User: The target is a GH10 domain-containing protein from Eubacteriales.

Target sequence: MRSKVKLFYNDYNTYLVSDDIVTMIKFVNQNGKICDGVGMQSHLDVHWPDANYIGNTIDKFKNAGFEIQITELDATINAMQSRYTLQDQANYYYSIIKMLKQKKQGGANITGVTFWGLSDQVSWRASGQPLLFSQLGVKKAAYDAVIHAMK

Starting nanobody, numbered sequentially along the chain: QVQLVESGGSLVQPGGSLRLSCAASGRIFSRLVAGWFRQAPGKEREFVAAIVPTGSFTNYADSAKGRFTLSRDNTKNTVYLQMNSLKPDDTAVYYCAASLRNYLNDDLGTVDYWGQGTQVTVSS

Co-folded model of the target and the binder:
């Protein structure tokens, strides 16, 4: 019960600085384990990054022996004035969740995925429609894609 | 903290070319979506172009497609807007912008960092 509280280093766009994060966590832990793992915020967009790019980063954290959580997942369709559809978003979410499942099956210590909000209407990136519900109780195609990818 | 400083704005003839530069302070700039907006006299500030942190993907407003090219050099902490085939309608103050949220579009409220602007004038 009062088992140890786990501490995670949480950061955005971790796929761009993954080697630096590994170095920093190892430095922090050099005199005894303090940081248990890495949180990948994962505020994404359907045009970039793709699942393979993120998966390479997960491999680096796995190989460093870190526990991994996806902590703030959302994925916009209108960042950079792009013209992606809700079906493109569903396909993107499918690819991300399927990749995460495959990495976990392959031994990556992925222990959680947290979506960053209830619905698009209350999202910090609302105009990008980034979540699985458009409004309270109204599912998007992305919701079904996530469920499908988990099967 | 990021500070953005634009340069390269000048007076050019129609059909001419300019290259705008945006030099950034702060090492986090290479982790940000960056881009350009512009504001003509009496008009609202509008999206021109944006580029992902790696430089591997860019998107352009319809008015810029085919004429403008956005690139970045993260070793110099700088983004560039090459503007070709300039028209009088391109006359504006051009602003460098960056976002912590992977989010630069026509919603100006999501821009986290603005430059002070550089004037581009295309004489008729």
């Amino acid at each position: 019960m009062r088992s140890k509280v786990k501490l995670f280093y949480n950061d955005y766009n971790t796929y761009l600085v993954s080697d630096d994060i590994v170095t920093m966590i190892k430095f922090v832990n050099q005199n005894g384990k303090i940081c248990d793992g890495v949180g990948m915020q994962s505020h994404l967009d359907v045009h970039w990054p793709d699942a393979n790019y993120i998966g390479n980063t997960i491999d680096k954290f796995k190989n460093a022996g870190f526990e991994i959580q996806i902590t703030e997942l959302d994925a916009t369709i209108n960042a950079m004035q792009s013209r992606y559809t809700l079906q493109d978003q569903a396909n993107y979410y499918y690819s991300i969740i399927k990749m995460l499942k495959q990495k976990k099956q392959g031994g990556a210590n992925i222990t959680g995925v947290t979506f960053w909000g209830l619905s698009d209407q209350v999202s910090w990136r609302a105009s990008g429609q980034p979540l699985l519900f458009s409004q309270l109780g109204v599912k998007k195609a992305a919701y079904d894609a996530v469920i499908h990818a988990m099967k | 903290q990021v500070q953005l400083v634009e340069s390269g704005g000048s007076l050019v003839q129609p059909g001419g070319s300019l290259r705008l530069s945006c030099a950034a302070s702060g090492r986090i700039f290479s982790r940000l979506v960056a881009g350009w907006f512009r504001q003509a006299p009496g008009k609202e500030r509008e999206f021109v172009a944006a580029i992902v942190p790696t430089g591997s993907f860019t998107n352009y407003a319809d008015s810029a497609k085919g004429r403008f090219t956005l690139s970045r050099d993260n070793t110099k902490n700088t983004v560039y807007l090459q503007m070709n085939s300039l028209k009088p309608d391109d006359t504006a103050v051009y602003y460098c912008a960056a976002s912590l949220r992977n989010y630069l579009n026509d919603d100006l409220g999501t821009v986290d960092y603005w430059g002070q602007g550089t004037q581009v004038t295309v004489s008729s």

All structures and effects here are computed predictions, not measurements.

Is the binder edit R31V expected to be affinity-enhancing or affinity-reducing?

Model: Expected to be reducing. Arg31 in CDR1 forms a salt bridge with the target's Asp11, hydrogen-bonds to Tyr12's backbone and lies against Val17. Valine lacks the charge and reach for that role, and the mutant cannot be placed reliably.

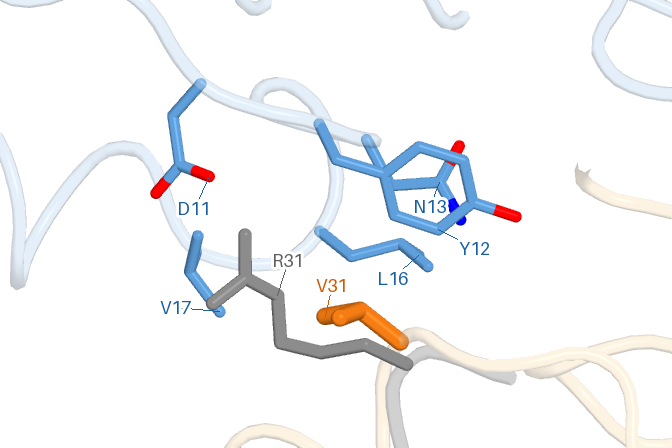
R31V near target Asp11 and Tyr12, with the old side chain gray, the new one orange and target residues blue. The close-ups each come from a single predicted structure, whose polar contacts are dashed; a bond that most other predictions lack is treated as absent in the text.

User: Is the P53L mutant predicted to bind more strongly?

Model: No, it is predicted to bind far more weakly. Pro53 in CDR2 rests against the target's Leu16 and Trp48. Leucine yields no dependable complex, perhaps because proline's compact ring also shapes the loop.

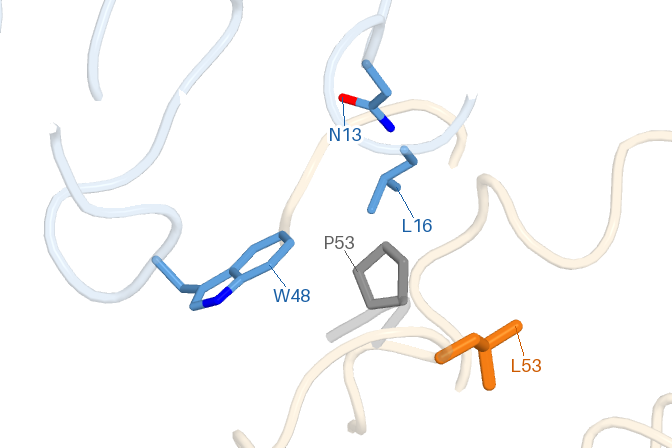
P53L near target Leu16 and Trp48.

User: Is N105L a help, a hindrance, or neither?

Model: A large predicted hindrance. Asn105 in CDR3 hydrogen-bonds to the backbone of target Asn78 and touches Gln81. The mutant's position is uncertain, but leucine's forked, greasy end may suit this polar spot poorly.

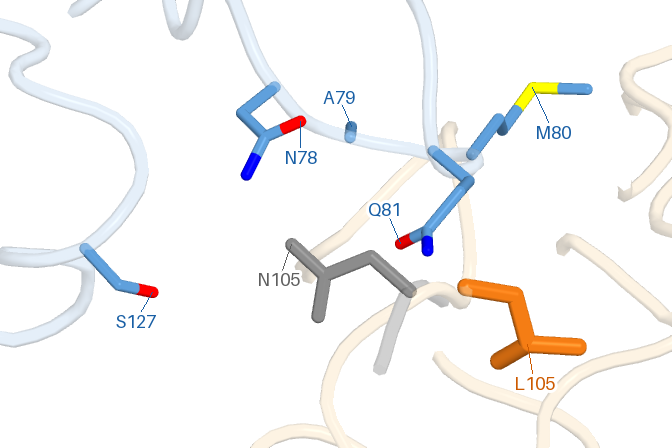
N105L laid onto the parent's pose, near target Asn78 and Gln81.

User: Could P53F give the binder a tighter hold?

Model: No, the modelled hold is much looser. As with leucine, no trustworthy arrangement replaces proline's fit against target Leu16 and Trp48. Hydrophobicity alone seems insufficient here.

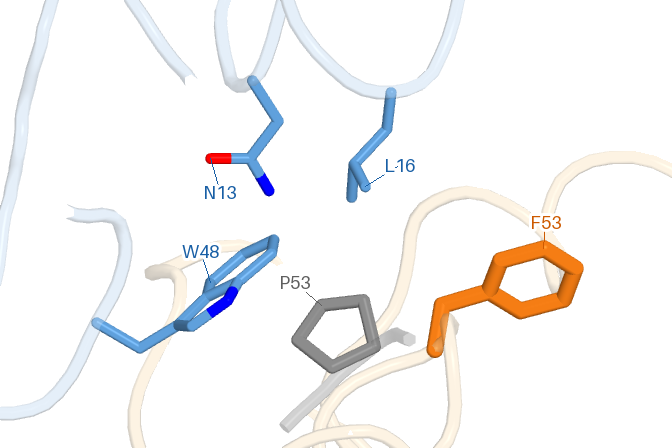
P53F near target Leu16 and Trp48.

User: Verdict on N102V?

Model: Predicted to be detrimental. Asn102 in CDR3 hydrogen-bonds to target Asn13 and the backbone of His43, whereas valine just leans on Leu44, Asp45 and Trp48. The neighboring binder residues Arg101 and Tyr103 also lose hydrogen bonds, suggesting that asparagine helps seat the loop.

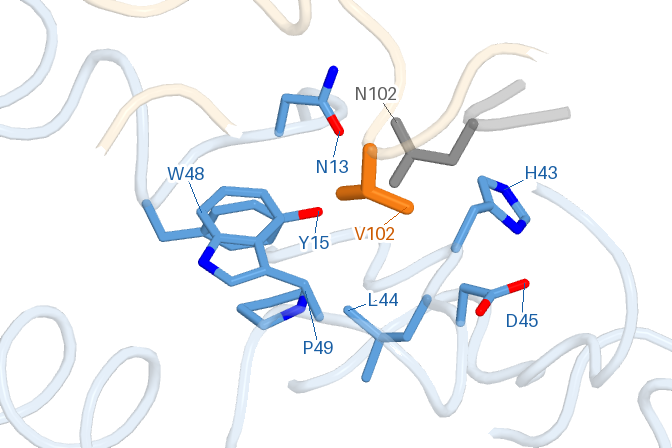
N102V near target Asn13, His43 and Trp48.

User: Categorise N59M: affinity-enhancing, affinity-reducing, or affinity-neutral.

Model: Affinity-neutral, as predicted. Asn59 in CDR2 touches target Met80 and hydrogen-bonds to its backbone. Methionine keeps only the packing, and binder Tyr103 loses its bond to target Gly128. A flexible, uncharged chain may compensate by fitting against Met80.

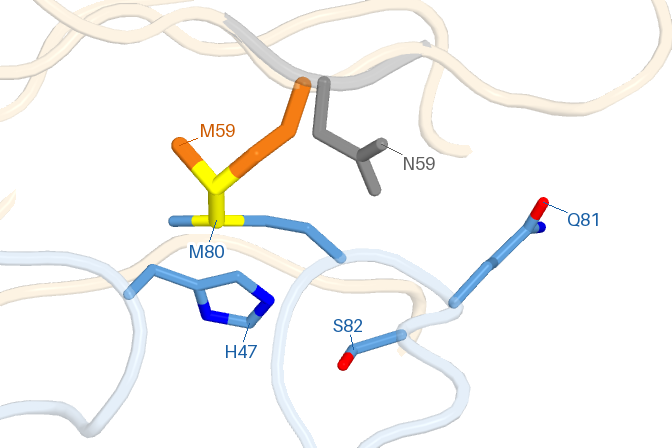
N59M near target Met80.

User: Is N105T expected to enhance or reduce affinity?

Model: Expected to enhance it, so this mutant becomes the parent. Threonine gives up asparagine's hydrogen bond but nestles against target Asn78, Ala79 and Gln81, while binder Leu104 gains a backbone bond with Gln81. Given leucine's result, a short polar side chain probably lets the loop settle closer.

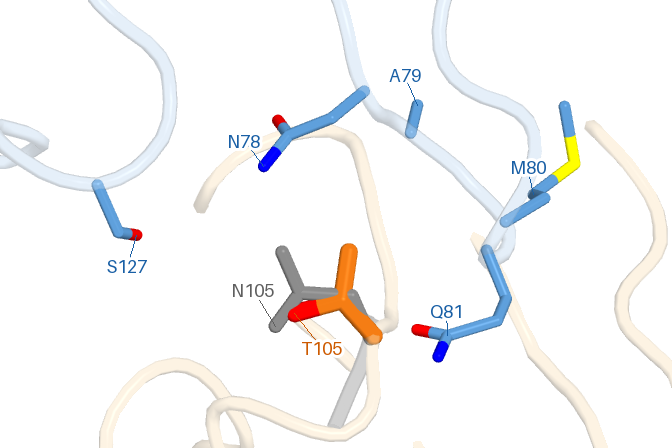
N105T near target Asn78, Ala79 and Gln81.

User: Is Y103K predicted to bind more strongly?

Model: No, the prediction is weaker binding. Tyr103 in CDR3 lies against target Thr76, Ala79 and Arg125. Lysine hydrogen-bonds to Ser127 but keeps only Ala79 of those partners, and binder Asn102 loses its bond to target Asn13. A positive charge near Arg125 may be unwelcome.

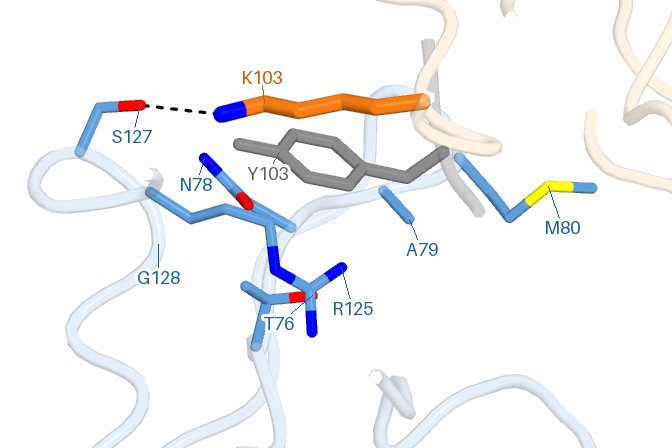
Y103K near target Ala79, Arg125 and Ser127.

User: Would N59K help, hinder, or do neither?

Model: It is predicted to hinder greatly. Asparagine bonds to the backbone of target Met80, while the lysine mutant has no reliable docking. Since the similarly long methionine is tolerated, charge is the likelier problem.

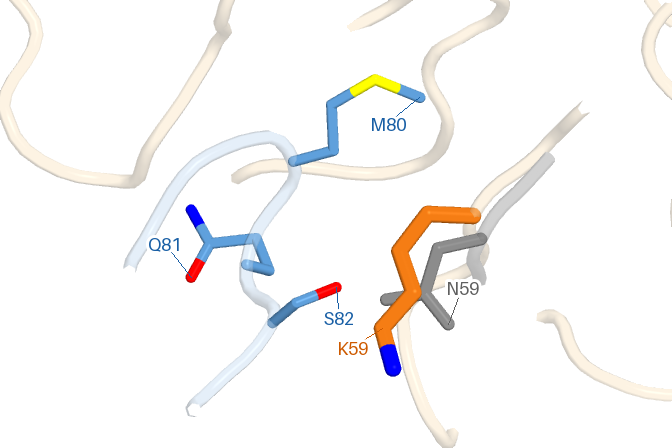
N59K near target Met80 and Gln81.

User: Could Y103L tighten the hold?

Model: Yes, the computed hold is tighter, making this the new parent. Leucine keeps tyrosine's contacts with target Ala79 and Arg125 and trades Thr76 for Asn78. Binder Asn102 loses its bond to target Asn13, as it does with lysine, so the difference probably lies in leucine's compact, uncharged fit.

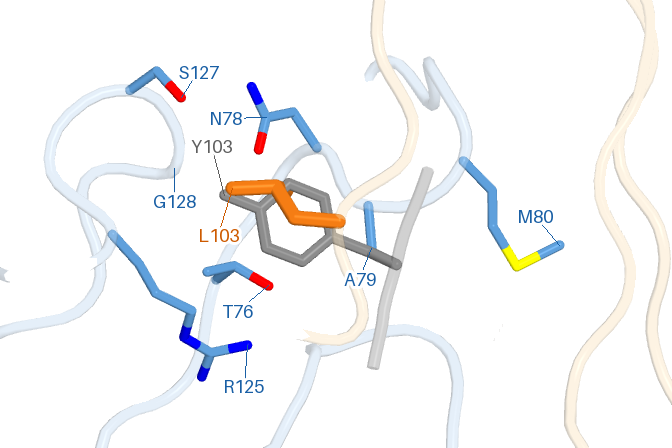
Y103L near target Asn78, Ala79 and Arg125.

User: Verdict on A50L?

Model: Strongly detrimental in the prediction. Ala50 in CDR2 touches target Met80. Leucine does too, but binder Phe47 and Asn59 stop packing on it, and Arg31 loses its bond to target Tyr12. Despite new contacts elsewhere, the extra bulk seems to crowd the space around Met80.

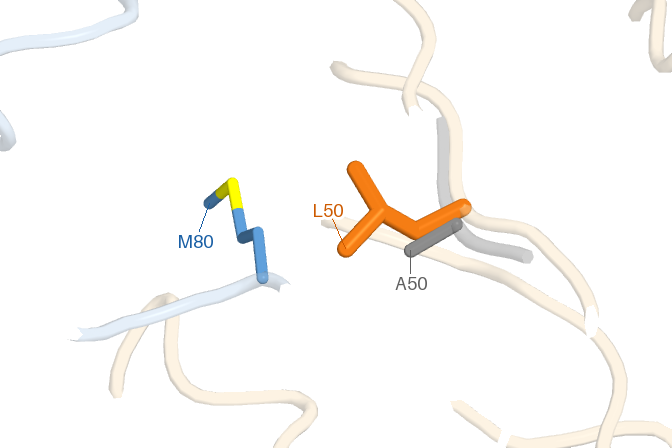
A50L near target Met80.

User: How would you categorise N59V?

Model: As predicted to reduce affinity. Valine still touches target Met80 but cannot hydrogen-bond to it, and binder Leu104 and Asp107 lose their bonds to target Gln81 and Ser127. Methionine manages without the Met80 bond, so valine's stiff, branched shape may be the trouble.

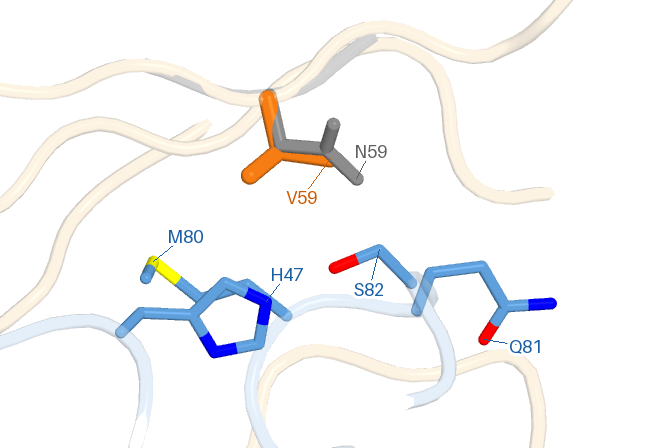
N59V near target Met80 and Gln81.

User: Should T54I be enhancing or reducing?

Model: Expected to be reducing. Thr54 in CDR2 only grazes target Leu16, Trp48 and Tyr53, while isoleucine makes firmer contact with Leu16. The contacts do not explain the decline.

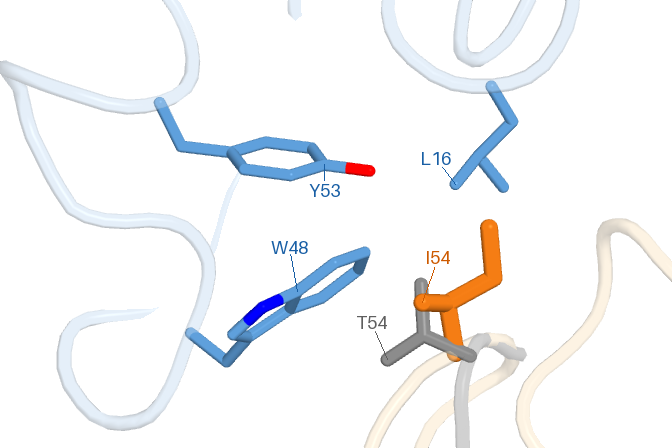
T54I near target Leu16, Trp48 and Tyr53.

User: Is R101L predicted to bind more strongly?

Model: No, far more weakly in the prediction. At this CDR3 position, both residues lie against target Trp124 and Arg125 and bond to Arg125 through their backbone. The contacts leave the drop unexplained, though arginine's long, charged side chain may suit tryptophan's ring better.

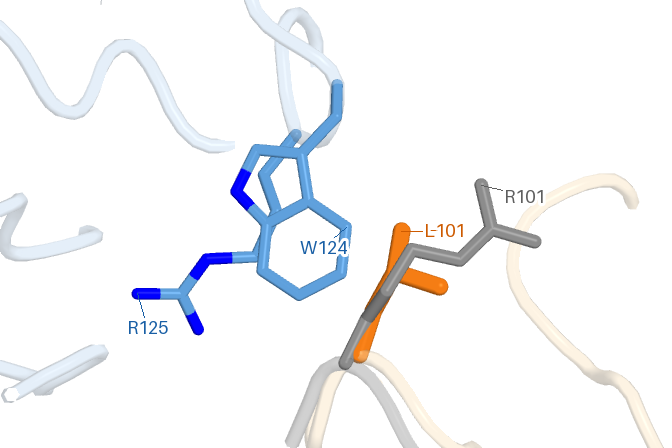
R101L near target Trp124 and Arg125.

User: Is F57D a help, a hindrance, or neither?

Model: A predicted help, and it is carried into the parent. Phe57 in CDR2 touches target His47 and Met80, while aspartate touches only His47. Contact is lost, so the reason is unclear, but a small polar group may sit more comfortably beside histidine.

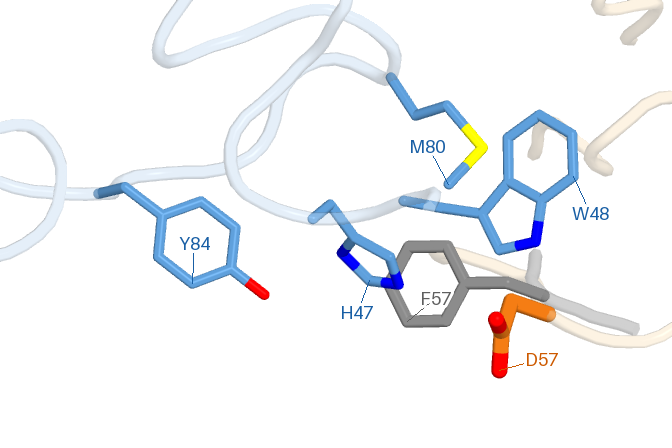
F57D near target His47 and Met80.

User: Could D57S give a tighter hold?

Model: No, the modelled hold stays similar, and the parent keeps aspartate. Serine hydrogen-bonds to target His47 where aspartate rests against it. This suggests that small size and polarity matter more than negative charge.

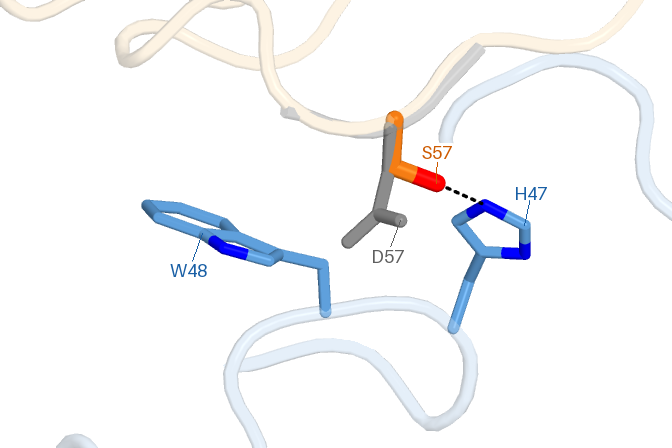
D57S near target His47 and Trp48.

User: Verdict on N59V in the current parent?

Model: Again predicted to be detrimental. Valine touches target His47 as well as Met80, and binder Thr54 gains contact with target Trp48. These apparently do not offset replacing the hydrogen-bonding asparagine with a short, branched side chain.

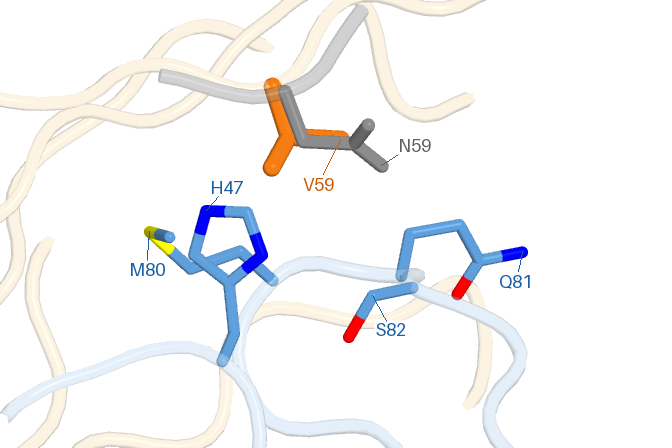
N59V near target His47 and Met80.

User: Which design is best overall, and what does this target want?

Model: The best carries F57D/Y103L/N105T. Its interface is modelled with confidence, and it is predicted to bind far better than the starting nanobody.

Final sequence: QVQLVESGGSLVQPGGSLRLSCAASGRIFSRLVAGWFRQAPGKEREFVAAIVPTGSDTNYADSAKGRFTLSRDNTKNTVYLQMNSLKPDDTAVYYCAASLRNLLTDDLGTVDYWGQGTQVTVSS

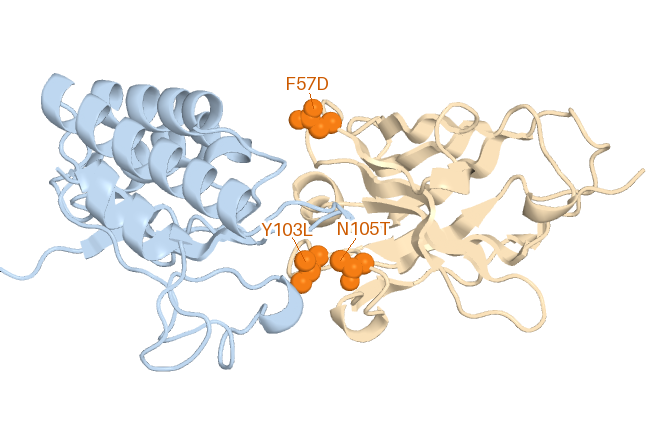
The final complex, with the target pale blue, the binder pale orange and side chains that differ from the start as orange spheres.

The predictions favor a binder that surrounds target Met80 with Val33, Phe47, Val52, a small Ala50 and Asn59. Methionine is tolerated at 59, but valine and lysine are not.

In CDR3, they favor a compact hydrophobic residue at 103 and a short polar one at 105, lying along the target loop from Asn78 to Gln81, where binder Leu104 pairs backbone to backbone. Asn102 is best kept for hydrogen bonding, to target Tyr12 in the final model.

They also favor keeping binder Arg31 for its salt bridge to target Asp11, Arg101 against Trp124, and Pro53 against Leu16 and Trp48. Binder position 57, beside target His47, suits a small polar residue.

The changes they disfavor are larger hydrophobic side chains at 50, 53 and 54, leucine at 105, positive charge at 59 or 103, and aliphatic replacements for Arg31, Arg101 or Asn102.